# Side-chain substitutions in a minibinder against a Rhizorhabdus wittichii secreted protein

A glutamate projecting from a helix was the most distinctive residue of the site on the target, a secreted protein from Rhizorhabdus wittichii. In the starting complex, tyrosine, leucine and arginine side chains converged on it from the strands of a 72-residue minibinder. All structures and binding outcomes described here were computed, not measured.

Target sequence: MRIGHALAIGIVLTLPPPIDRAAAAPLRIEPKGPYVHRGTGFVFPERAGDFRRTSIIEYDDEATDVSAGYSYAVPTPERTTIATVYVYPVPPVADTADPAARKAQQDRFCREHFDTIKAEVAEKHRSTVVVEESKVASPSPNHRQPGLRAAFTFEDVFRGKEQPLRSEARLFCHVDGQWLIAYRFTAPAGHDLSPDIARLTAALPWPRQ

Starting binder: MLRILDADVEKYDENGVTIYLIRARVRDEDTGNTYLYLIQIYEYRGKKVAWIYRFSLDDDDDDSRFLARYVL

Predicted starting complex, target first:
């Protein structure tokens, strides 16, 4: 049951003092060859089909929170989409013997986390509209829980030009019970993202573990 | 120095499991950057733990999603 009121008083929840990691700041690296997220075995090659890797960022010293950026290796007006793949940890499910309680925790966390991703997109860009939301099958046959998907339009600079853009976010929760995998795709408005998403996700298969 | 601009707390009590969810808007007064924080607090293996996620609202698409975890 949700008791959704903004009361800082008496509910035990003293927000921590200013929260800094004890660990280093985000580290952008330029590895040669494939990059492997150790916790999952997810491989991020320098080339993923027609896409090239444009970034690897490690957000903690143990590289449990990472992102990989991709864009088309040979851009054209029709091949202009950029993508980011995020892999990072999910809180373990609280101890309970009840499968329904475990599922409810997972679904609630995933929904709340994705709602925060949508809020980030809406507040970070001008004139954001959520144009569609749906569930989406994972790229892996071994992960049956559907992902959450939202499509947006907004205005921002893209390839040096202020213009209307189209973007899509996807979130898959509790992958192997331990991980979040998230995607962001962005291109000019009017661009059909579906073929680009299909190409990138096919070229970056999830690990079978 | 971080300043909490806005905060919301929800409590989930279900089948013997209690989870607190905190959503907060936070400004780093040193940089002027603003963030959304999502914090989950609950008991795990006999200890109270907090998991903290942070999302940047300013022009850095590469900011961390997972920030930290604590044993409280």
């Amino acid at each position: 049951m949700r008791i959704g009121h903004a009361l800082a008083i008496g509910i035990v929840l003293t927000l921590p003092p200013p929260i800094d990691r004890a660990a280093a700041a985000p580290l952008r690296i330029e590895p040669k060859g494939p990059y492997v997220h150790r916790g999952t075995g997810f491989v991020f090659p320098e080339r993923a089909g027609d896409f090239r890797r444009t970034s690897i960022i490690e957000y903690d010293d143990e590289a449990t929170d990472v992102s990989a950026g991709y864009s088309y290796a040979v851009p054209t007006p029709e091949r202009t989409t950029i993508a980011t793949v995020y892999v990072y940890p999910v809180p373990p499910v609280a101890d309970t013997a009840d499968p329904a309680a475990r599922k409810a925790q997972q679904d609630r966390f995933c929904r709340e986390h994705f709602d925060t991703i949508k809020a980030e997109v809406a507040e970070k860009h001008r004139s954001t509209v959520v144009v569609e939301e749906s569930k989406v099958a994972s790229p892996s046959p071994n992960h049956r829980q559907p992902g959450l998907r939202a499509a947006f339009t907004f205005e921002d600079v893209f390839r040096g030009k202020e213009q209307p853009l189209r973007s899509e976010a996807r979130l898959f929760c509790h992958v192997d019970g331990q991980w979040l995998i998230a995607y962001r795709f962005t291109a000019p408005a009017g661009h059909d993202l579906s073929p680009d998403i299909a190409r990138l996700t096919a070229a970056l298969p999830w690990p079978r573990q | 120095m971080l300043r909490i601009l806005d905060a919301d707390v929800e409590k989930y009590d279900e089948n013997g499991v209690t989870i607190y969810l905190i959503r907060a808007r936070v400004r780093d007064e040193d940089t002027g950057n603003t963030y959304l924080y999502l914090i989950q607090i609950y008991e795990y293996r006999g200890k109270k733990v907090a998991w903290i996620y942070r999302f940047s609202l300013d022009d850095d698409d590469d900011d961390s999603r997972f920030l930290a975890r604590y044993v409280l």

Each mutant was built from and compared with the current lead, initially the starting binder. All substituted positions belong to the binder.

## V to A at position 9, K to R at 11, Y to R at 37, Q to E at 40

Binder V9 and K11 grazed the target's N-terminus, Q40 grazed target P91 and F109, and Y37 had no stable partner. The mutant was predicted to bind far less avidly than the current lead. No reliable pose emerged, and the faint original contacts did not explain why.

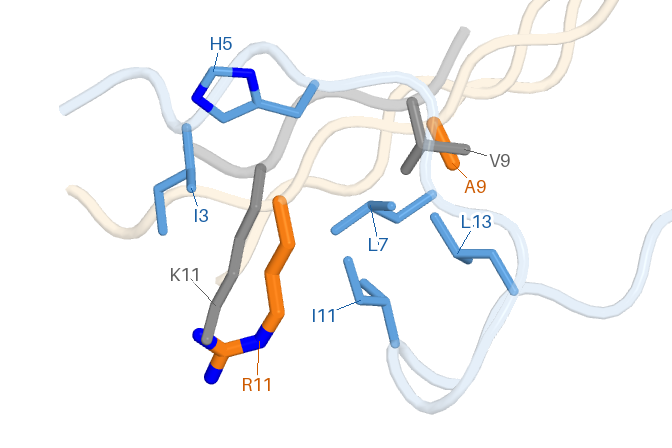
V to A at position 9 and K to R at 11, overlaid on the earlier pose near target I3, H5 and L7, with old side chains gray, new ones orange and target residues blue. Dashes in these pictures mark polar contacts in a single prediction; a bond that most other predictions lack is treated as absent in the text.

## E to V at position 10

Binder E10 formed a salt bridge with target R2 but lay near the like charge of target E112. The computed consequence of valine was a large loss, with no dependable binding mode. Losing the bridge may have outweighed any relief of repulsion.

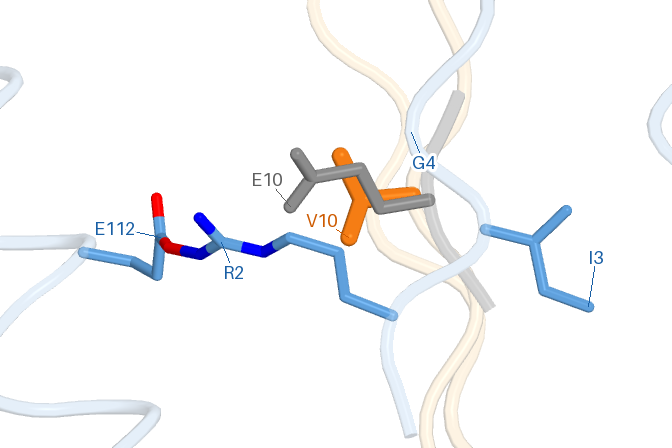
E to V at position 10, overlaid on the earlier pose near target R2 and E112.

## E to L at position 10, L to F at 38, D to Y at 60, D to E at 62

Binder E10 paired with target R2 and L38 rested on target H113, while D60 and D62 brushed target K124 and Y59, respectively. The mutant's predicted binding fell far short of the current lead's, and its placement was uncertain. Removing the charge at position 10 again was one plausible cause.

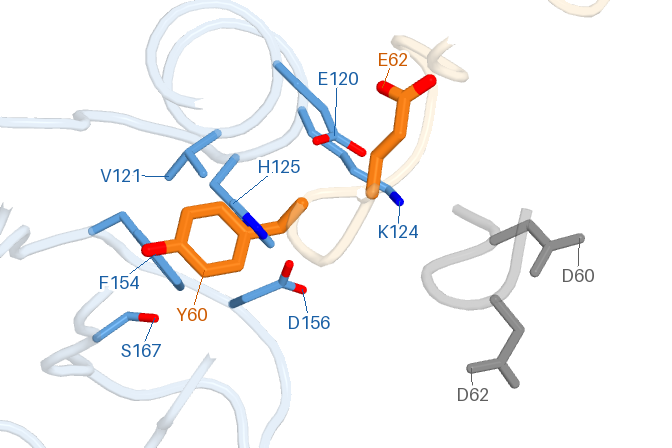
D to Y at position 60 and D to E at 62, overlaid on the earlier pose near target E120, K124 and H125.

## Y to P at position 12, D to W at 13, L to R at 21, L to E at 57

Binder Y12 lay against target R108 and hydrogen-bonded to target E112, which binder L21 also touched. Binder L57 met target E120 and E123, and D13 had no regular partner. According to the prediction, these substitutions made the binder much worse at holding the target, leaving no credible pose. Proline may have disrupted the strand, or the target glutamates may have repelled binder E57.

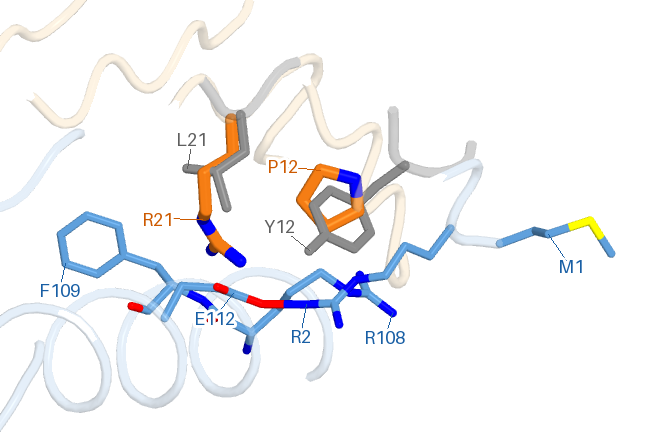
Y to P at position 12 and L to R at 21, overlaid on the earlier pose near target R108 and E112.

## L to F at position 36, W to F at 51, S to D at 56, L to F at 57

Binder W51 covered target P89 through P92, while L36, L57 and, marginally, S56 met the helix around target E120. The mutant was expected to bind far less avidly than the current lead and could not be placed reliably. A smaller ring over the prolines, crowding at the helix or charge repulsion could each have contributed.

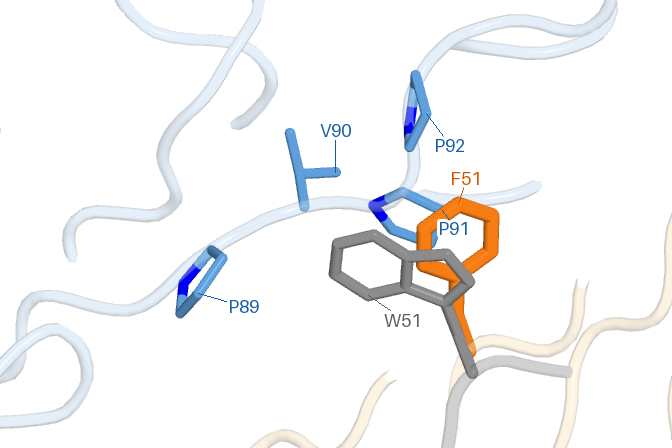
W to F at position 51, overlaid on the earlier pose near target P89 through P92.

## E to Q at position 14

Binder E14 formed a salt bridge with target R108. The modelled effect of glutamine on complex formation was a large loss, with no trustworthy pose. Because glutamine is similar in size but neutral, the charge probably mattered.

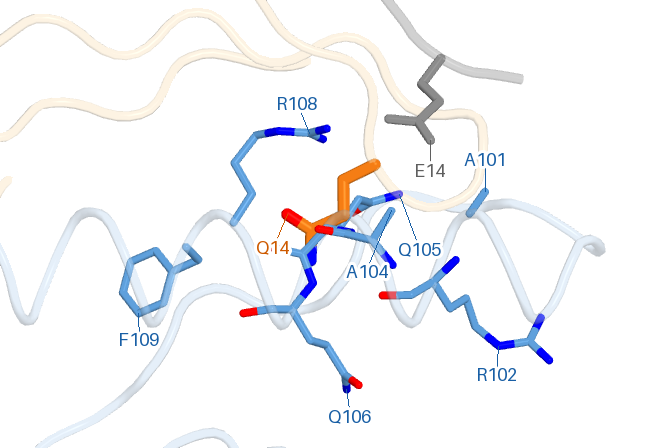
E to Q at position 14, overlaid on the earlier pose near target Q105 and R108.

## L to Y at position 2, D to Y at 8, R to F at 23, R to V at 65

Binder R23 paired with target E112, and R65 paired with target E120 while lying against target Y86 and Y88. Binder D8 grazed target H5, and L2 had no stable contact. The mutant greatly underperformed the current lead in predicted binding and found no clear pose. The lost arginine salt bridges were a likely cause, though not tested separately.

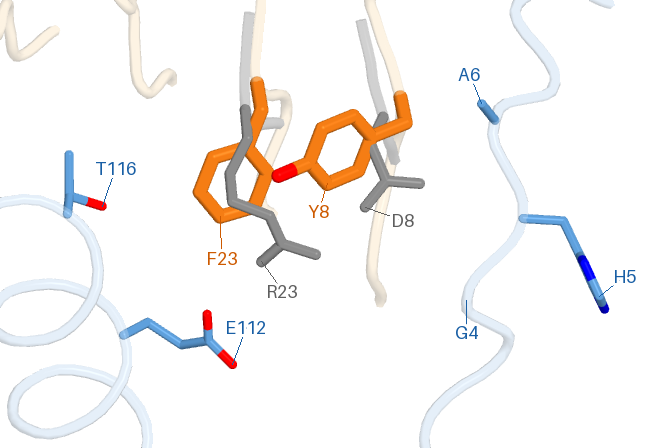
D to Y at position 8 and R to F at 23, overlaid on the earlier pose near target H5 and E112.

## Y to E at position 20, R to W at 45, F to H at 55, L to Q at 67

Binder F55 sat against target H113, T116, I117 and E120. The backbones of binder R45 and L67 hydrogen-bonded to target D95 and R21, respectively, and Y20 lacked a consistent partner. The prediction made this mutant much worse at holding the target, with its position unresolved. A more polar ring at position 55 may have weakened packing, but no substitution was isolated.

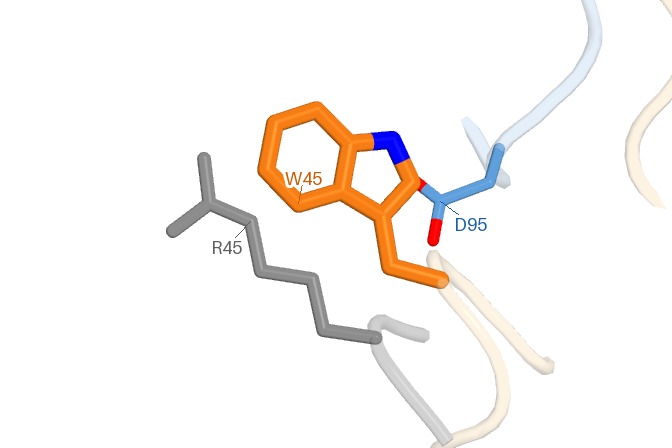
R to W at position 45, overlaid on the earlier pose near target D95.

## I to T at position 52

Binder I52 made no persistent target contact. The threonine mutant was predicted to bind far less avidly than the current lead. Threonine found no partner either, but the pose shifted, separating binder V17, Y42 and S64 from target Q105, P91 and Y59, respectively. Isoleucine may have supported the binder's own fold.

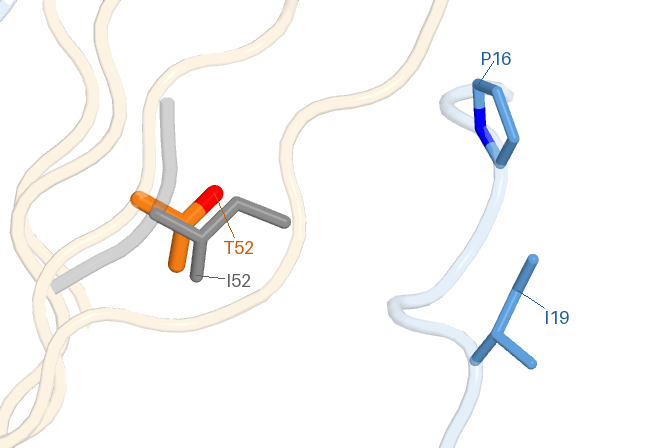
I to T at position 52, with target P16 and I19.

## V to E at position 71

Binder V71, in the last strand, had no stable target partner. The computed consequence of glutamate was a gain in binding, and this mutant became the current lead. E71 made no lasting contact itself. Elsewhere, binder L38 reached target E112, Q40 settled on target P91, and the D59 backbone hydrogen-bonded to target K124, while binder V17 and F66 lost contacts. The benefit was apparently indirect.

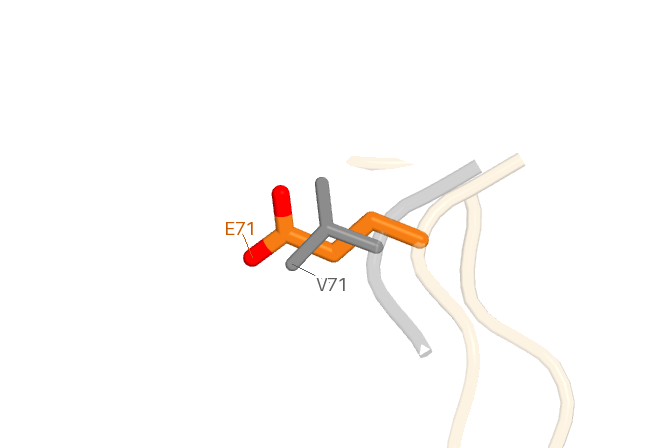
V to E at position 71, with no target residue close enough to draw.

## Y to F at position 42

Binder Y42 lay on target P91 and A94 and hydrogen-bonded to the backbone of target P92. The phenylalanine mutant's predicted binding fell far below the current lead's, with no reliable pose. Only the hydroxyl had been removed, suggesting that its hydrogen bond anchored this target loop.

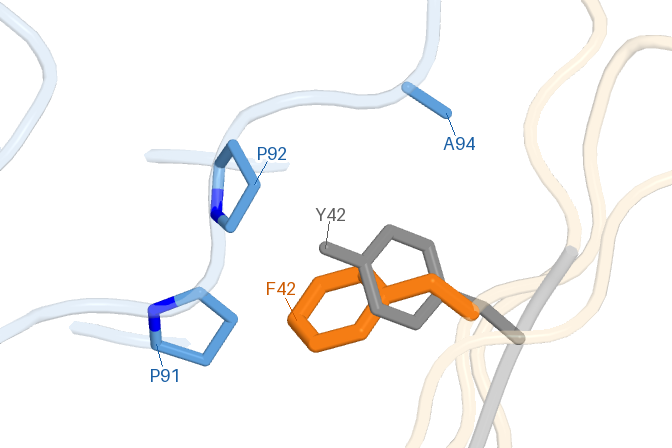
Y to F at position 42, overlaid on the earlier pose near target P91, P92 and A94.

## V to Y at position 9

Binder V9 only skimmed target H5. According to the prediction, tyrosine made the binder worse at holding the target. The new ring merely brushed target R2. Contacts rearranged elsewhere: binder D62 reached target I57, but binder Y42 lost its hydrogen bond to target P92, which may explain the decline.

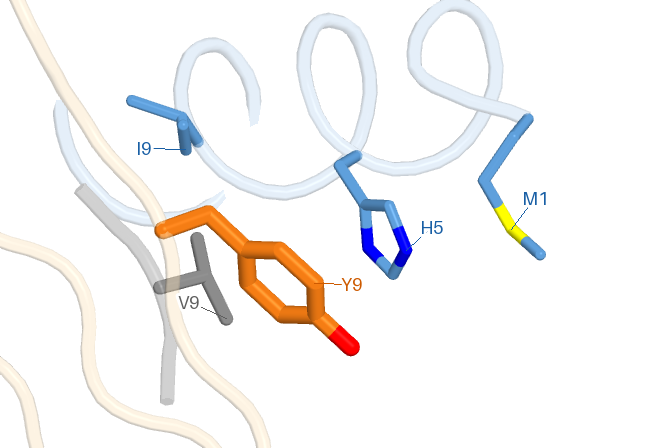
V to Y at position 9, with target M1, H5 and I9.

## K to Q at position 11, I to L at 22, R to M at 65, A to S at 68

Binder R65 rested on target Y86 and Y88, and A68 grazed target P18 and R21. Binder K11 and I22 had no regular partners. The mutant was expected to bind far less avidly than the current lead, and its pose was indeterminate. Losing R65 was again a candidate cause, though again accompanied by other changes.

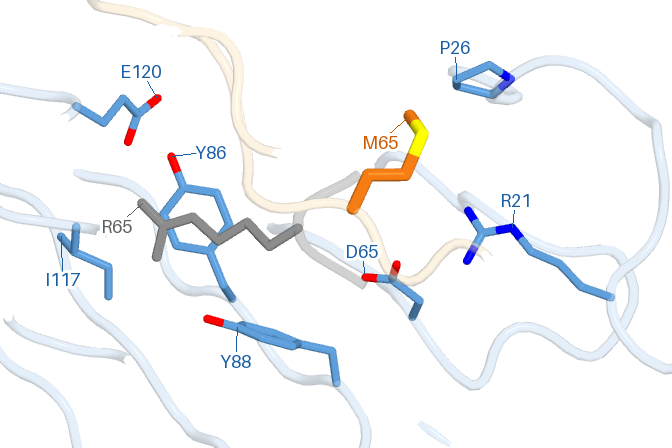
R to M at position 65, overlaid on the earlier pose near target Y86, Y88 and E120.

## S to I at position 64

Binder S64 touched target Y59 and hydrogen-bonded to target D65. Isoleucine made no appreciable difference to predicted complex formation and was not retained. It lay against target A22 and Y59, and the backbone of binder F66 regained a hydrogen bond to target D65, perhaps offsetting the lost hydroxyl.

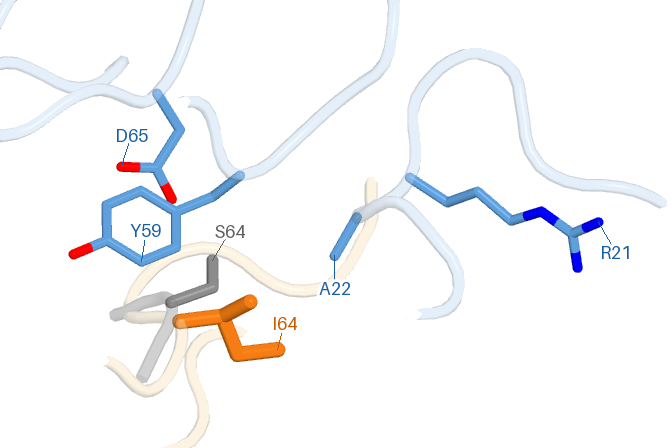
S to I at position 64, with target A22, Y59 and D65.

## K to E at position 11, T to I at 18, L to V at 21, Q to F at 40

Binder L21 touched target R108 and E112, Q40 touched target P91, and K11 and T18 had no stable partners. The mutant outperformed the current lead in predicted binding and replaced it. Binder F40 spanned target P91, F109 and E112, V21 kept target E112, and E11 met target M1, while I18 stayed unengaged. Binder I19 gained target F109 as Y53 lost it. An aromatic ring plausibly suited this nonpolar patch better than an amide, although no single substitution could be credited.

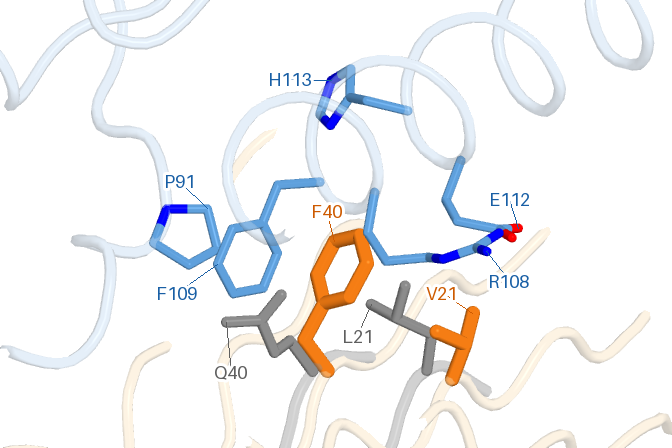
Q to F at position 40 and L to V at 21, with target P91, F109 and E112.

## Y to F at position 70

Binder Y70 lay along target L15 through P18. In the prediction, phenylalanine left the binder about as good at holding the target, and it was not kept. The ring retained the same partners, suggesting that this hydroxyl was dispensable, although binder L67 lost backbone hydrogen bonds to target R21 and A23.

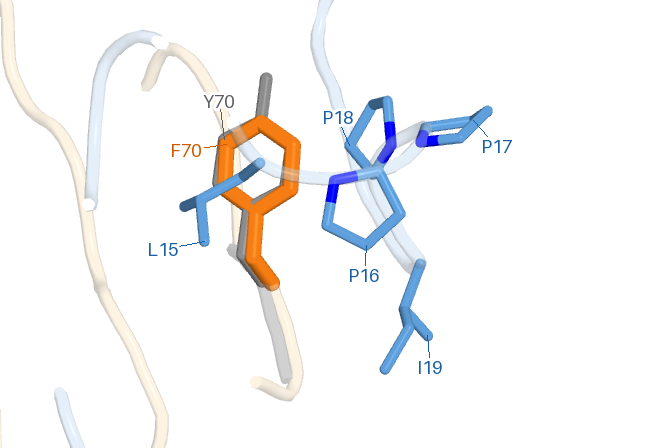
Y to F at position 70, with target L15 through I19.

## V to I at position 17, R to I at 23, L to Y at 38, Y to M at 53

Binder V17 touched target Q105, R23 paired with target E112, and L38 met target E112, H113 and T116. Binder Y53 contacted target Y88, P91 and H113 and hydrogen-bonded to the target P89 backbone. The mutant was predicted to bind far less avidly than the current lead, with no convincing pose. Lost polar anchors or crowding at position 38 could have been responsible.

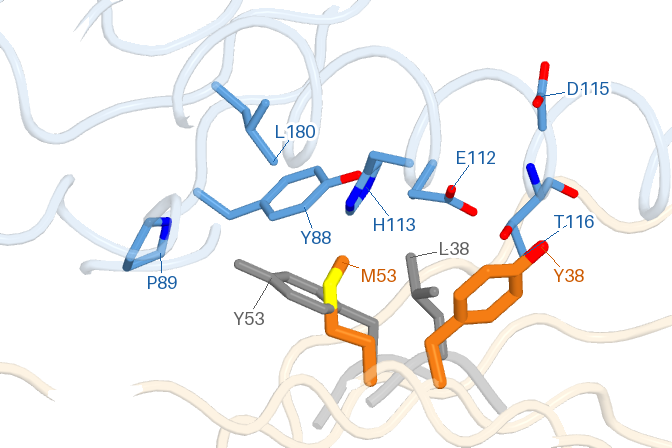
Y to M at position 53 and L to Y at 38, overlaid on the earlier pose near target Y88, P89 and H113.

## The final design and the target's preferences

The best design combined V to E at position 71 with K to E at 11, T to I at 18, L to V at 21 and Q to F at 40. It was predicted to bind far better than the starting binder, through a confidently modelled interface.

Final binder: MLRILDADVEEYDENGVIIYVIRARVRDEDTGNTYLYLIFIYEYRGKKVAWIYRFSLDDDDDDSRFLARYEL

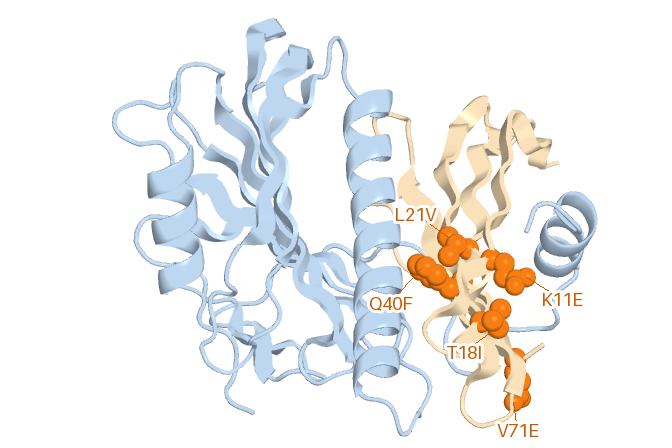
The final complex, with the target pale blue, the binder pale orange and side chains that differ from the start as orange spheres.

The predictions favored aromatic binder residues at positions 40, 42, 51 and 53 against the target's proline-rich P89 to P92 loop, with tyrosine specifically at 42. At binder position 70, beside target L15 through P18, either tyrosine or phenylalanine served.

Along the target helix, they favored nonpolar binder residues at 36, 38, 55 and 57, bordered by complementary charges: binder E14 opposite target R108, and binder R23 and R65 opposite target E112 and E120. Of these, only E14 was tested alone.

The predictions argued against neutralizing binder E14, removing the Y42 hydroxyl, or placing tyrosine at position 9 or threonine at 52. Nonpolar replacements for binder E10 also fared poorly in the starting design, although its salt bridge was absent from the final interface. Positions without stable target contacts deserved attention too, since single substitutions at 52 and 71 moved predicted binding in opposite directions.